The starting design was an 88-residue helical minibinder, modelled against a prolyl 3,4-dihydroxylase TPA1/OFD1 N-terminal domain-containing protein from Pseudomonadota. Its second helix lay across a set of target strands, while its first helix met an adjoining loop.

Target sequence: MTLLSFLGAKIKDPFHHALQENALSDVDSEILLSWLESDAPWNLKIAEFYQQYEFNFKGLELPDSIARIFSKESISGIKEDIEQLFLVELSDKVDISAHKLIKNQSIEMHNDFVPRQETHRVLIQLNRGWVDANGGVLMIFFDSTPGNVSSSFMPLHNTAFAFEISPRSFHAVSTINSGERFTIVLSFFKAEK

Starting binder sequence: GLTKEEWIRKIKENAYAIFNGFPVKELSDFYMAKNYLDVVLGHFKREIRRDKDLTEEDKKYLIEQAEKIADEVLKKYEKEAKENAASQ

The predicted pose of the binder on its target:
Amino acid sequence: MTLLSFLGAKIKDPFHHALQENALSDVDSEILLSWLESDAPWNLKIAEFYQQYEFNFKGLELPDSIARIFSKESISGIKEDIEQLFLVELSDKVDISAHKLIKNQSIEMHNDFVPRQETHRVLIQLNRGWVDANGGVLMIFFDSTPGNVSSSFMPLHNTAFAFEISPRSFHAVSTINSGERFTIVLSFFKAEK
Amino acid sequence: GLTKEEWIRKIKENAYAIFNGFPVKELSDFYMAKNYLDVVLGHFKREIRRDKDLTEEDKKYLIEQAEKIADEVLKKYEKEAKENAASQ
Repeated sequence: MTLLSFLGAKIKDPFHHALQENALSDVDSEILLSWLESDAPWNLKIAEFYQQYEFNFKGLELPDSIARIFSKESISGIKEDIEQLFLVELSDKVDISAHKLIKNQSIEMHNDFVPRQETHRVLIQLNRGWVDANGGVLMIFFDSTPGNVSSSFMPLHNTAFAFEISPRSFHAVSTINSGERFTIVLSFFKAEK
Repeated sequence: GLTKEEWIRKIKENAYAIFNGFPVKELSDFYMAKNYLDVVLGHFKREIRRDKDLTEEDKKYLIEQAEKIADEVLKKYEKEAKENAASQ
């Protein structure tokens, strides 16, 4: 059984993306959120366009309950869903990380594009009772002009956002005004020929 | 690089594009507008800080102007939200 399924339609504009509600079972979403809230090994990262707490799953000894959620079978299922949705062949490489933004943290506009690197990303949001007053709204844009907004997405609990990373994949996350904004990030890489 | 006047014009265009593109139908739209203006403001602060042709005094002035412009647009959203609530 896959961790999540993108059975809905891909949206092409302003760049290729898709949304999925109820990304995980209710039980798994609560197990994961509880771990992120209490036991996860957060490290502060300071970069040019953001500050956030983060860590990578690589080399980490995961609790059995978390490891089950991100089993090889679950990851393979997500990979296949992304391949089908975006009509792409992905390599077996996958990176999994977690992000946390707290008050006064944000992610400024960027596109994440680096040639021959990560090509597709899945964000899984794990946030209790999030409202727009909390901030932390994901916004996507038609181009690098921040007034040219296309859509915005609240980081509602147990929702997922998948997208193709390209020179046009401009996005940002607004400043957190209150609460802890948790995101699991799965990074996929287009297969080389 | 851009002159101070060109920076101000660009900031105004982007901030007012949000106001013109997202009419306020209910109070929750006002809170979304705040998030959007925050992103516009953050973007221009970053680009101004990176502009090698600006003095530090010019950067400070422009960041203050960007904040004033965002506040002006937000006040227009707040006024529209109150008017729409009163008409319902």

Along the binder's second helix, Met32, Tyr36 and Val39 covered a largely nonpolar target surface that included Val137, Met139, Phe141 and Met154. Binder Asn35 and Asp38 made hydrogen bonds beside this patch, and Arg46 and Arg50 paired with target Glu108 and Glu48, respectively. The target loop at Pro146 and Gly147 rested against binder Asn14, Ala17 and Ile18 from the first helix, and Val40, His43 and Phe44 from the second.

All structures and binding effects described here were computed, and would need confirmation by experiment. Each design made one edit to the parent sequence, meaning the best binder found up to that point.

The first design changed Tyr31 to Asp, at a position in the second helix that touched target Asp132. Introducing this edit was predicted to leave binding intact. The aspartate lay against target Asp132 and Ala133, and binder Phe22 gained a contact with target Ser152. The aromatic ring seemed dispensable, but with no clear gain the edit was not kept.

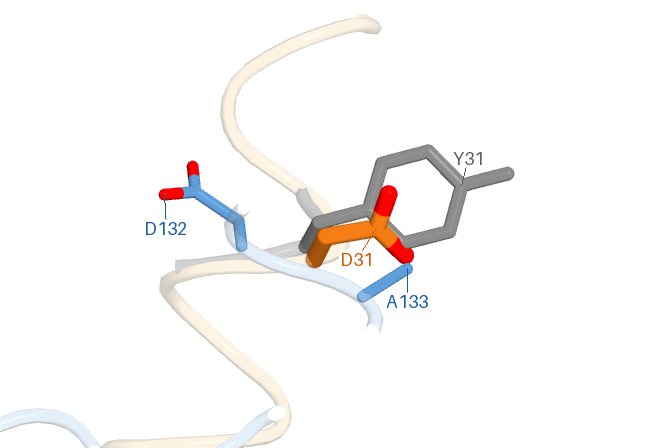
Tyr31 to Asp, with the old side chain in gray, the new one in orange, and target Asp132 and Ala133 in blue. Throughout, dashed lines are the polar contacts of just the one model drawn; the description keeps to bonds found in a majority of the models.

Asp38 to Gly removed a side chain from the second helix, where the aspartate had hydrogen-bonded to target Thr175, including its backbone. Carrying this edit, the binder was impaired in predicted binding relative to the parent sequence. Glycine made no lasting contact, and binder Asn35 lost its bond to the backbone of target Asp132. The missing hydrogen bonds probably mattered, and glycine may also have loosened the helix.

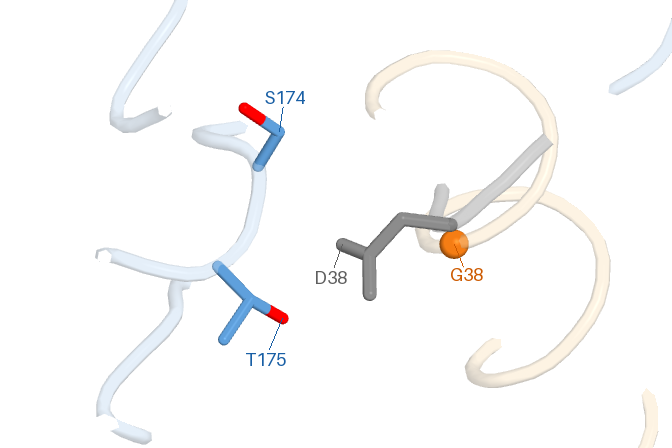
Asp38 to Gly, beside target Ser174 and Thr175.

In the first helix, Asn14 to Gly replaced a residue that rested on target Pro146 and Gly147 and bonded to the latter's backbone. This variant was expected to bind far more weakly than the parent sequence. Gly14 had no stable partner, and binder Ala17, Phe22 and Met32 lost contacts with target Gly147, Val149 and Met154, respectively, although binder Arg49 gained a salt bridge to target Glu108. The spread of these losses suggested that the asparagine helped seat the binder as a whole.

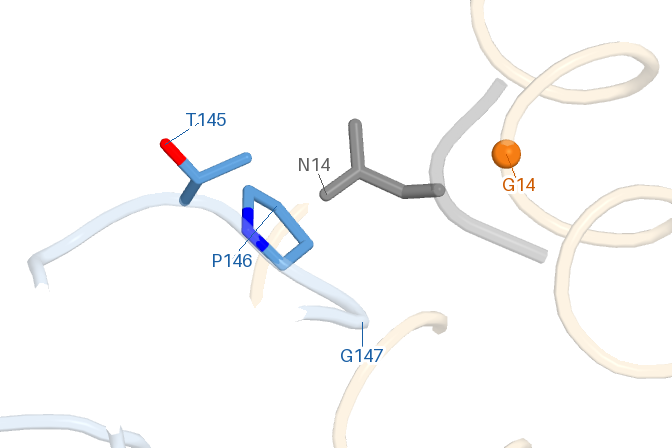
Asn14 to Gly, with target Thr145, Pro146 and Gly147.

Asn35 to Ser shortened a second-helix residue that touched target Val137 and hydrogen-bonded to Ser174 and the Asp132 backbone. The edit left computed binding about the same and was not adopted. Serine preserved the Val137 contact and the Ser174 bond. Binder Asn14 lost its hold on the target loop, while binder Lys34 bonded to target Asn177 and binder Arg49 paired with target Glu108. These gains may have offset the losses.

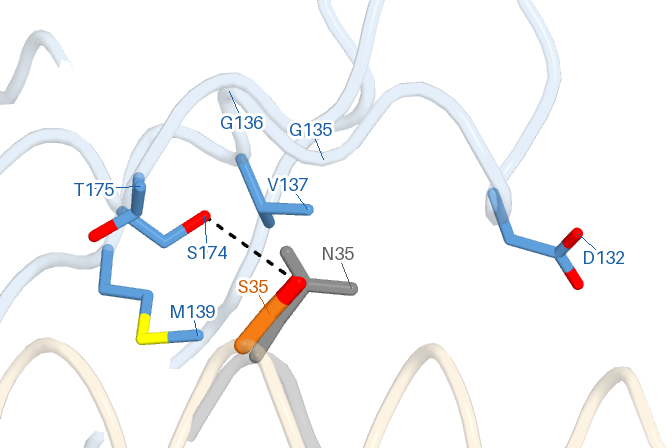
Asn35 to Ser, among target residues including Asp132, Val137 and Ser174.

Phe22 to Met altered a binder loop residue that leaned on target Val149. With methionine there, the binder was essentially unchanged in predicted binding, and the parent sequence stood. The flexible side chain found no consistent contact, which suggested that the ring's contact with Val149 contributed little.

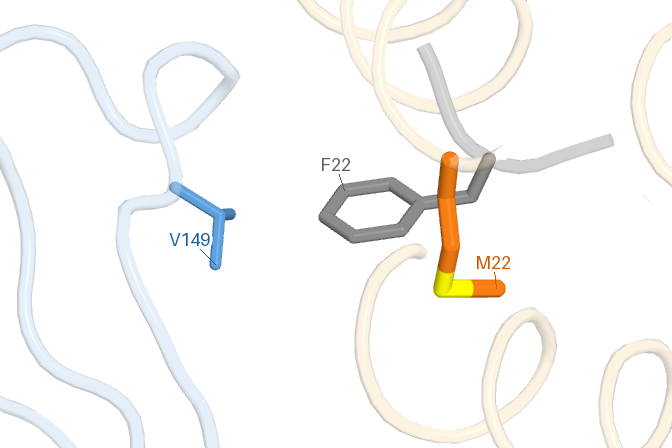
Phe22 to Met, near target Val149.

Asp38 to Gln exchanged the carboxylate that bonded to target Thr175 for a longer, neutral amide. The variant was expected to bind more weakly than the parent sequence. Glutamine still touched Thr175 but made no hydrogen bond to it. At the target loop, binder Asn14 lost its contacts, while binder Tyr36 bonded to the backbone of Pro146 and Gly147. Taken with the glycine result, this suggested that position 38 needed the reach and hydrogen-bonding geometry of aspartate.

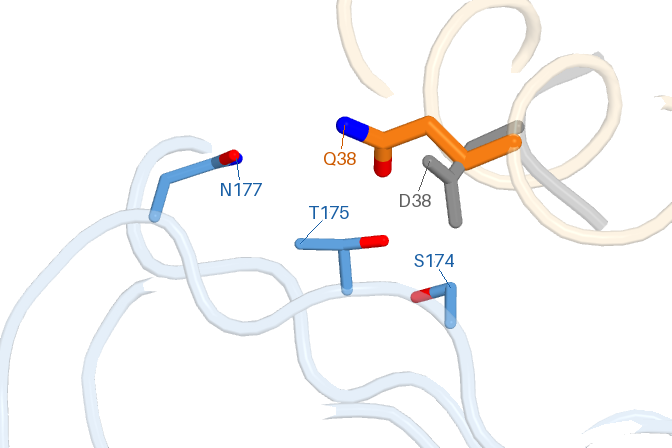
Asp38 to Gln, with target Ser174, Thr175 and Asn177.

Tyr36 to Phe removed the hydroxyl from a second-helix ring lying against target Met139 and Ser152. Introducing it was predicted to raise binding, and this design became the parent sequence. The phenyl ring stayed on Met139 and met target Gly147 and Val149 in place of Ser152. A wholly nonpolar ring probably suited this greasy surface better, since burying a hydroxyl is costly unless it finds a hydrogen-bond partner.

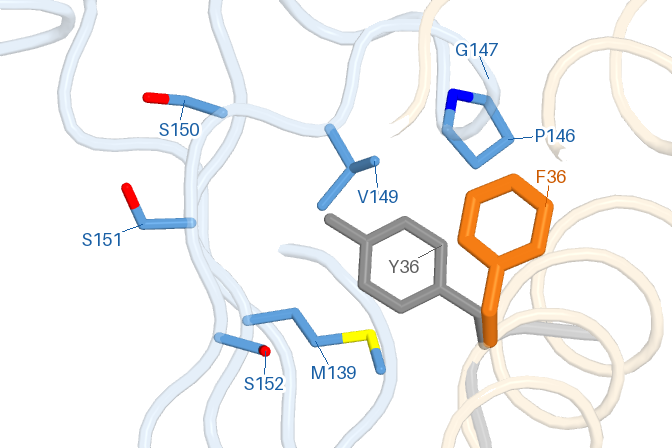
Tyr36 to Phe, among target residues including Met139, Gly147, Val149 and Ser152.

One helical turn away, Met32 to Val shortened a side chain that reached target Val137. Carrying valine, the binder was impaired in modelled binding relative to the new parent sequence. Val32 only grazed target Ser152, and although binder Ile18 and Phe36 picked up contacts, others were lost at binder Asn35, Phe36 and Asp38. A short, branched side chain apparently could not span the gap that methionine had filled.

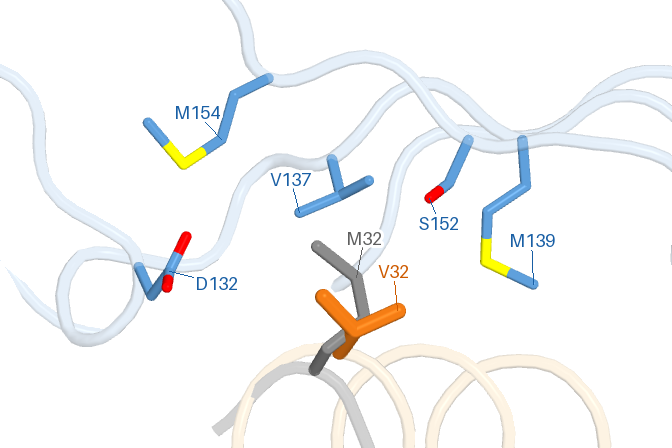
Met32 to Val, with target Asp132, Val137, Met139, Ser152 and Met154.

Pro23 to Ser changed a binder loop residue that had no regular contact with the target. This variant was expected to bind much more weakly than the parent sequence. Serine made no such contact either, but binder Asn14 came away from target Pro146 and Gly147, while binder Lys34, Asp38 and Arg49 gained contacts. Proline restricts the backbone and may have held the helices in register. A similar rearrangement had been tolerated with Asn35 to Ser, however, so the contacts alone did not explain so large a drop.

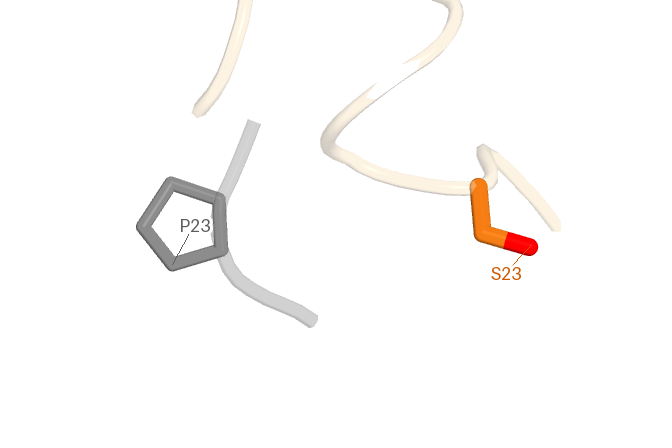
Pro23 to Ser, with the old binder laid onto the new pose and no target residue near enough to draw.

Ala70 to Ile enlarged a third-helix residue that did not engage the target. The edit raised predicted binding and joined Phe36 in the parent sequence. Ile70 also stayed off the interface, yet binder Ile18 now met target Gly147 and Val149, and binder Phe36 traded target Gly147 for Ser152. The larger hydrophobic side chain may have improved the binder's internal packing and so adjusted its binding face.

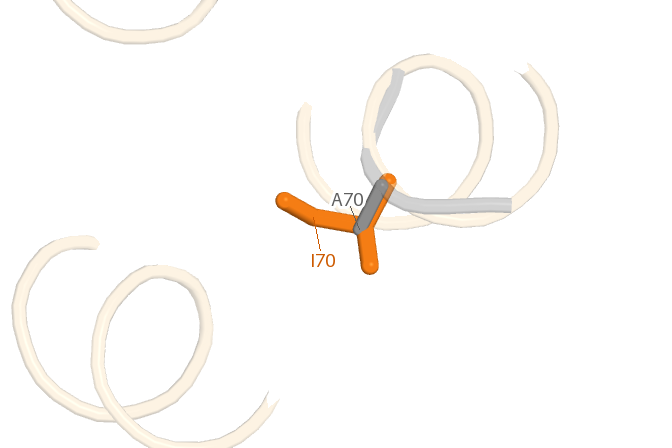
Ala70 to Ile, with no target residue close enough to be shown.

Asn14 to Glu put a longer, charged side chain at the position that touched target Pro146 and bonded to the Gly147 backbone. Relative to the parent sequence, the binder was impaired in computed binding. Glutamate kept those interactions, but binder Ile18 lost target Val149 and binder Phe44 lost target Pro146. Its length or charge may have disturbed the surrounding fit, even with the hydrogen bond preserved.

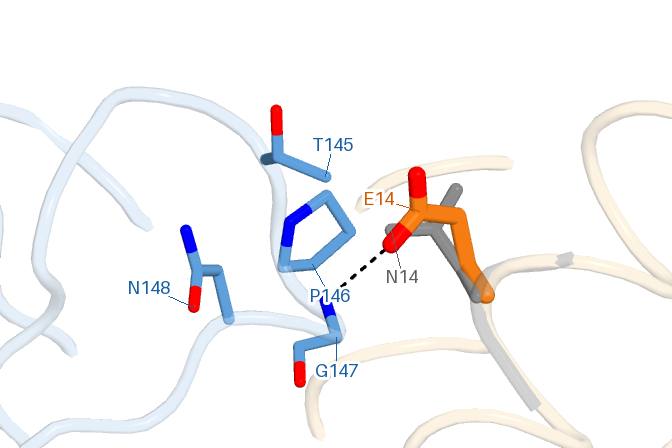
Asn14 to Glu, beside target Thr145, Pro146, Gly147 and Asn148.

Tyr16 to Glu placed the same acidic side chain at a first-helix position with no persistent target contact. This variant was expected to bind about as tightly as the parent sequence, and was not retained. Glutamate likewise stayed clear of the target, which probably explained why so large a chemical change mattered so little.

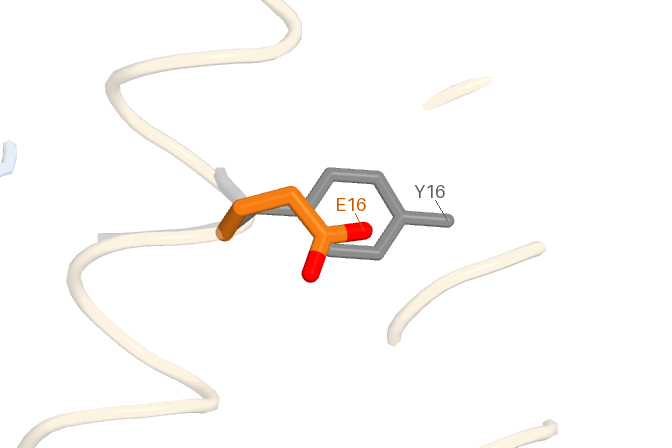
Tyr16 to Glu, with no target residue within drawing distance.

Tyr31 to Asp was then tried in the sequence carrying Phe36 and Ile70, where the tyrosine touched target Asp132 and Ala133. Introducing it again left predicted binding intact, and tyrosine stayed. Aspartate kept both neighbors, and binder Met32 added a contact with target Asp132. Agreement across two backgrounds supported the view that this position was permissive.

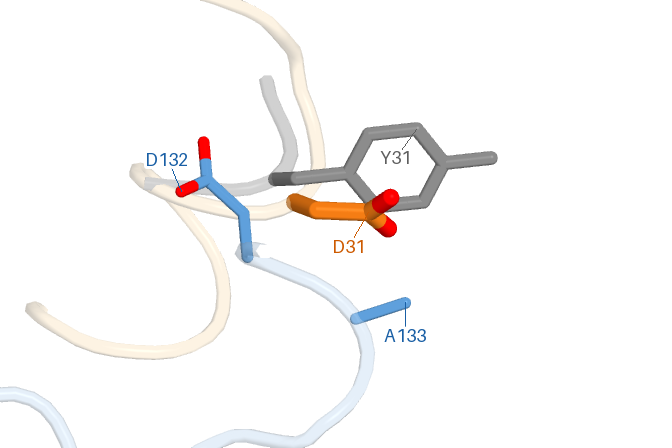
Tyr31 to Asp, next to target Asp132 and Ala133.

His43 to Tyr enlarged a second-helix ring that sat against target Pro146. Carrying it, the binder was effectively unchanged in modelled binding, so the edit was set aside. Tyrosine kept the proline contact and also reached target Met109, but the extra contact brought no evident benefit.

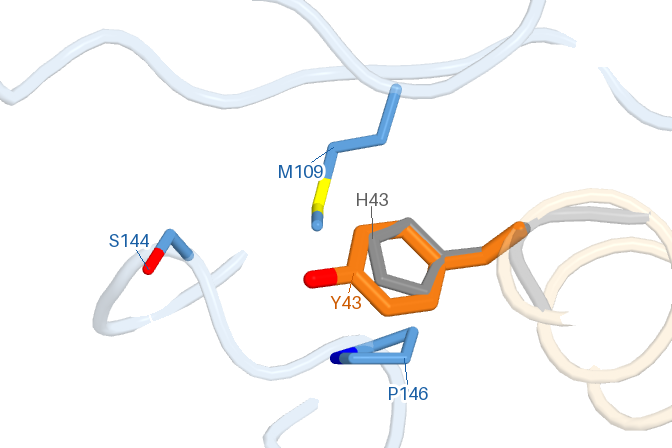
His43 to Tyr, with target Met109, Ser144 and Pro146.

His43 to Phe replaced the same neighbor of target Pro146 with a purely nonpolar ring. The variant was expected to bind about as tightly as the parent sequence, which kept its histidine. Like tyrosine, phenylalanine touched target Met109 and Pro146. Aromatic faces often lie well against proline, and all three rings apparently served regardless of polarity.

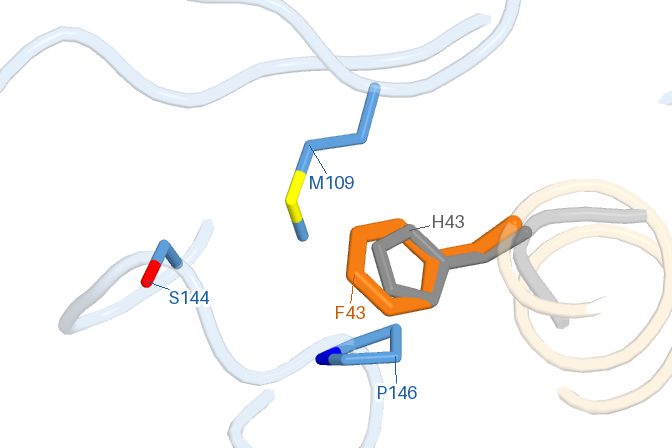
His43 to Phe, with target Met109, Ser144 and Pro146.

Val24 to Ser made a binder loop residue smaller and more polar, at a site with no sustained target contact. Introducing it was predicted to raise binding, and it was carried into the parent sequence. Serine did not engage the target either, and binder Ile18 and Phe22 both lost contact with target Val149. These changes did not account for the gain, although serine may have better suited the loop's shape or its exposure to water.

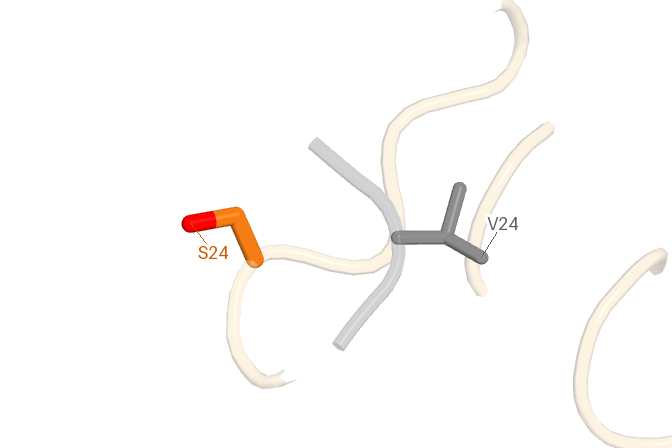
Val24 to Ser, with the old binder superposed on the new pose and no target residue near enough to show.

Arg50 to Asn removed the positive charge that paired the second helix with target Glu48. With this edit the binder was about unchanged in predicted binding, and arginine was retained. Asparagine hydrogen-bonded to Glu48, while binder Arg46 and Arg49 formed new salt bridges to target Glu48 and Glu108, respectively. The neighboring arginines probably compensated for the lost pair.

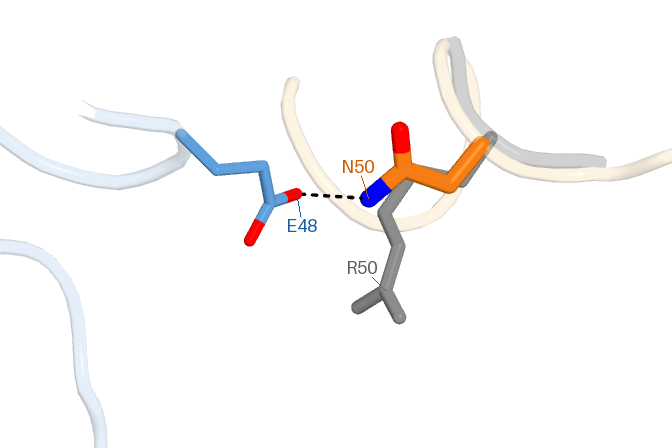
Arg50 to Asn, beside target Glu48.

The best design overall combined Tyr36 to Phe, Ala70 to Ile and Val24 to Ser. Its predicted binding was far better than that of the starting design, and its interface was modelled with confidence.

Final binder sequence: GLTKEEWIRKIKENAYAIFNGFPSKELSDFYMAKNFLDVVLGHFKREIRRDKDLTEEDKKYLIEQAEKIIDEVLKKYEKEAKENAASQ

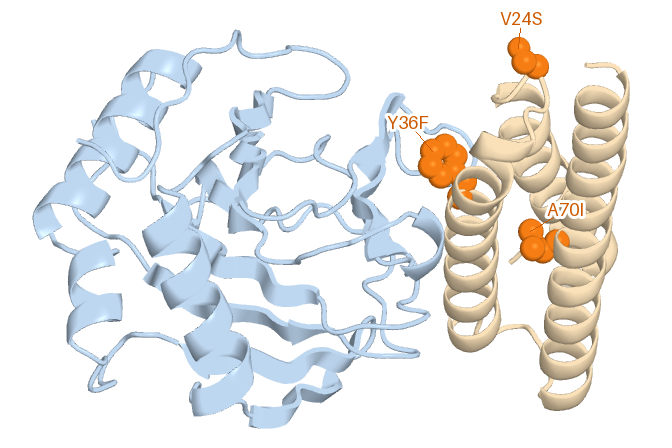
The final complex, with the target in pale blue, the binder in pale orange, and binder Ser24, Phe36 and Ile70 as orange spheres.

The predictions favored a binder that covered the target's strands with nonpolar side chains: a long methionine at position 32 for target Val137 and Met154, and phenylalanine over tyrosine at 36 for target Met139 and Val149. Binder Val39 lay on the same surface but was never varied. Around this patch they favored short hydrogen-bonding residues, with binder Asp38 at target Thr175 and binder Asn14 at the backbone of target Gly147. Any of the tested rings at binder position 43 suited target Pro146, and arginines around position 46 complemented target Glu48 and Glu108. Binder positions 16, 22, 31, 35 and 50 tolerated the replacements tried.

Away from the interface, the predictions favored Pro23 and Ser24 in the binder's loop and the bulkier Ile70 in its third helix, presumably through their effects on its shape. The edits to avoid, by the same predictions, were glycine or glutamate at 14, serine at 23, valine at 32, and glycine or glutamine at 38.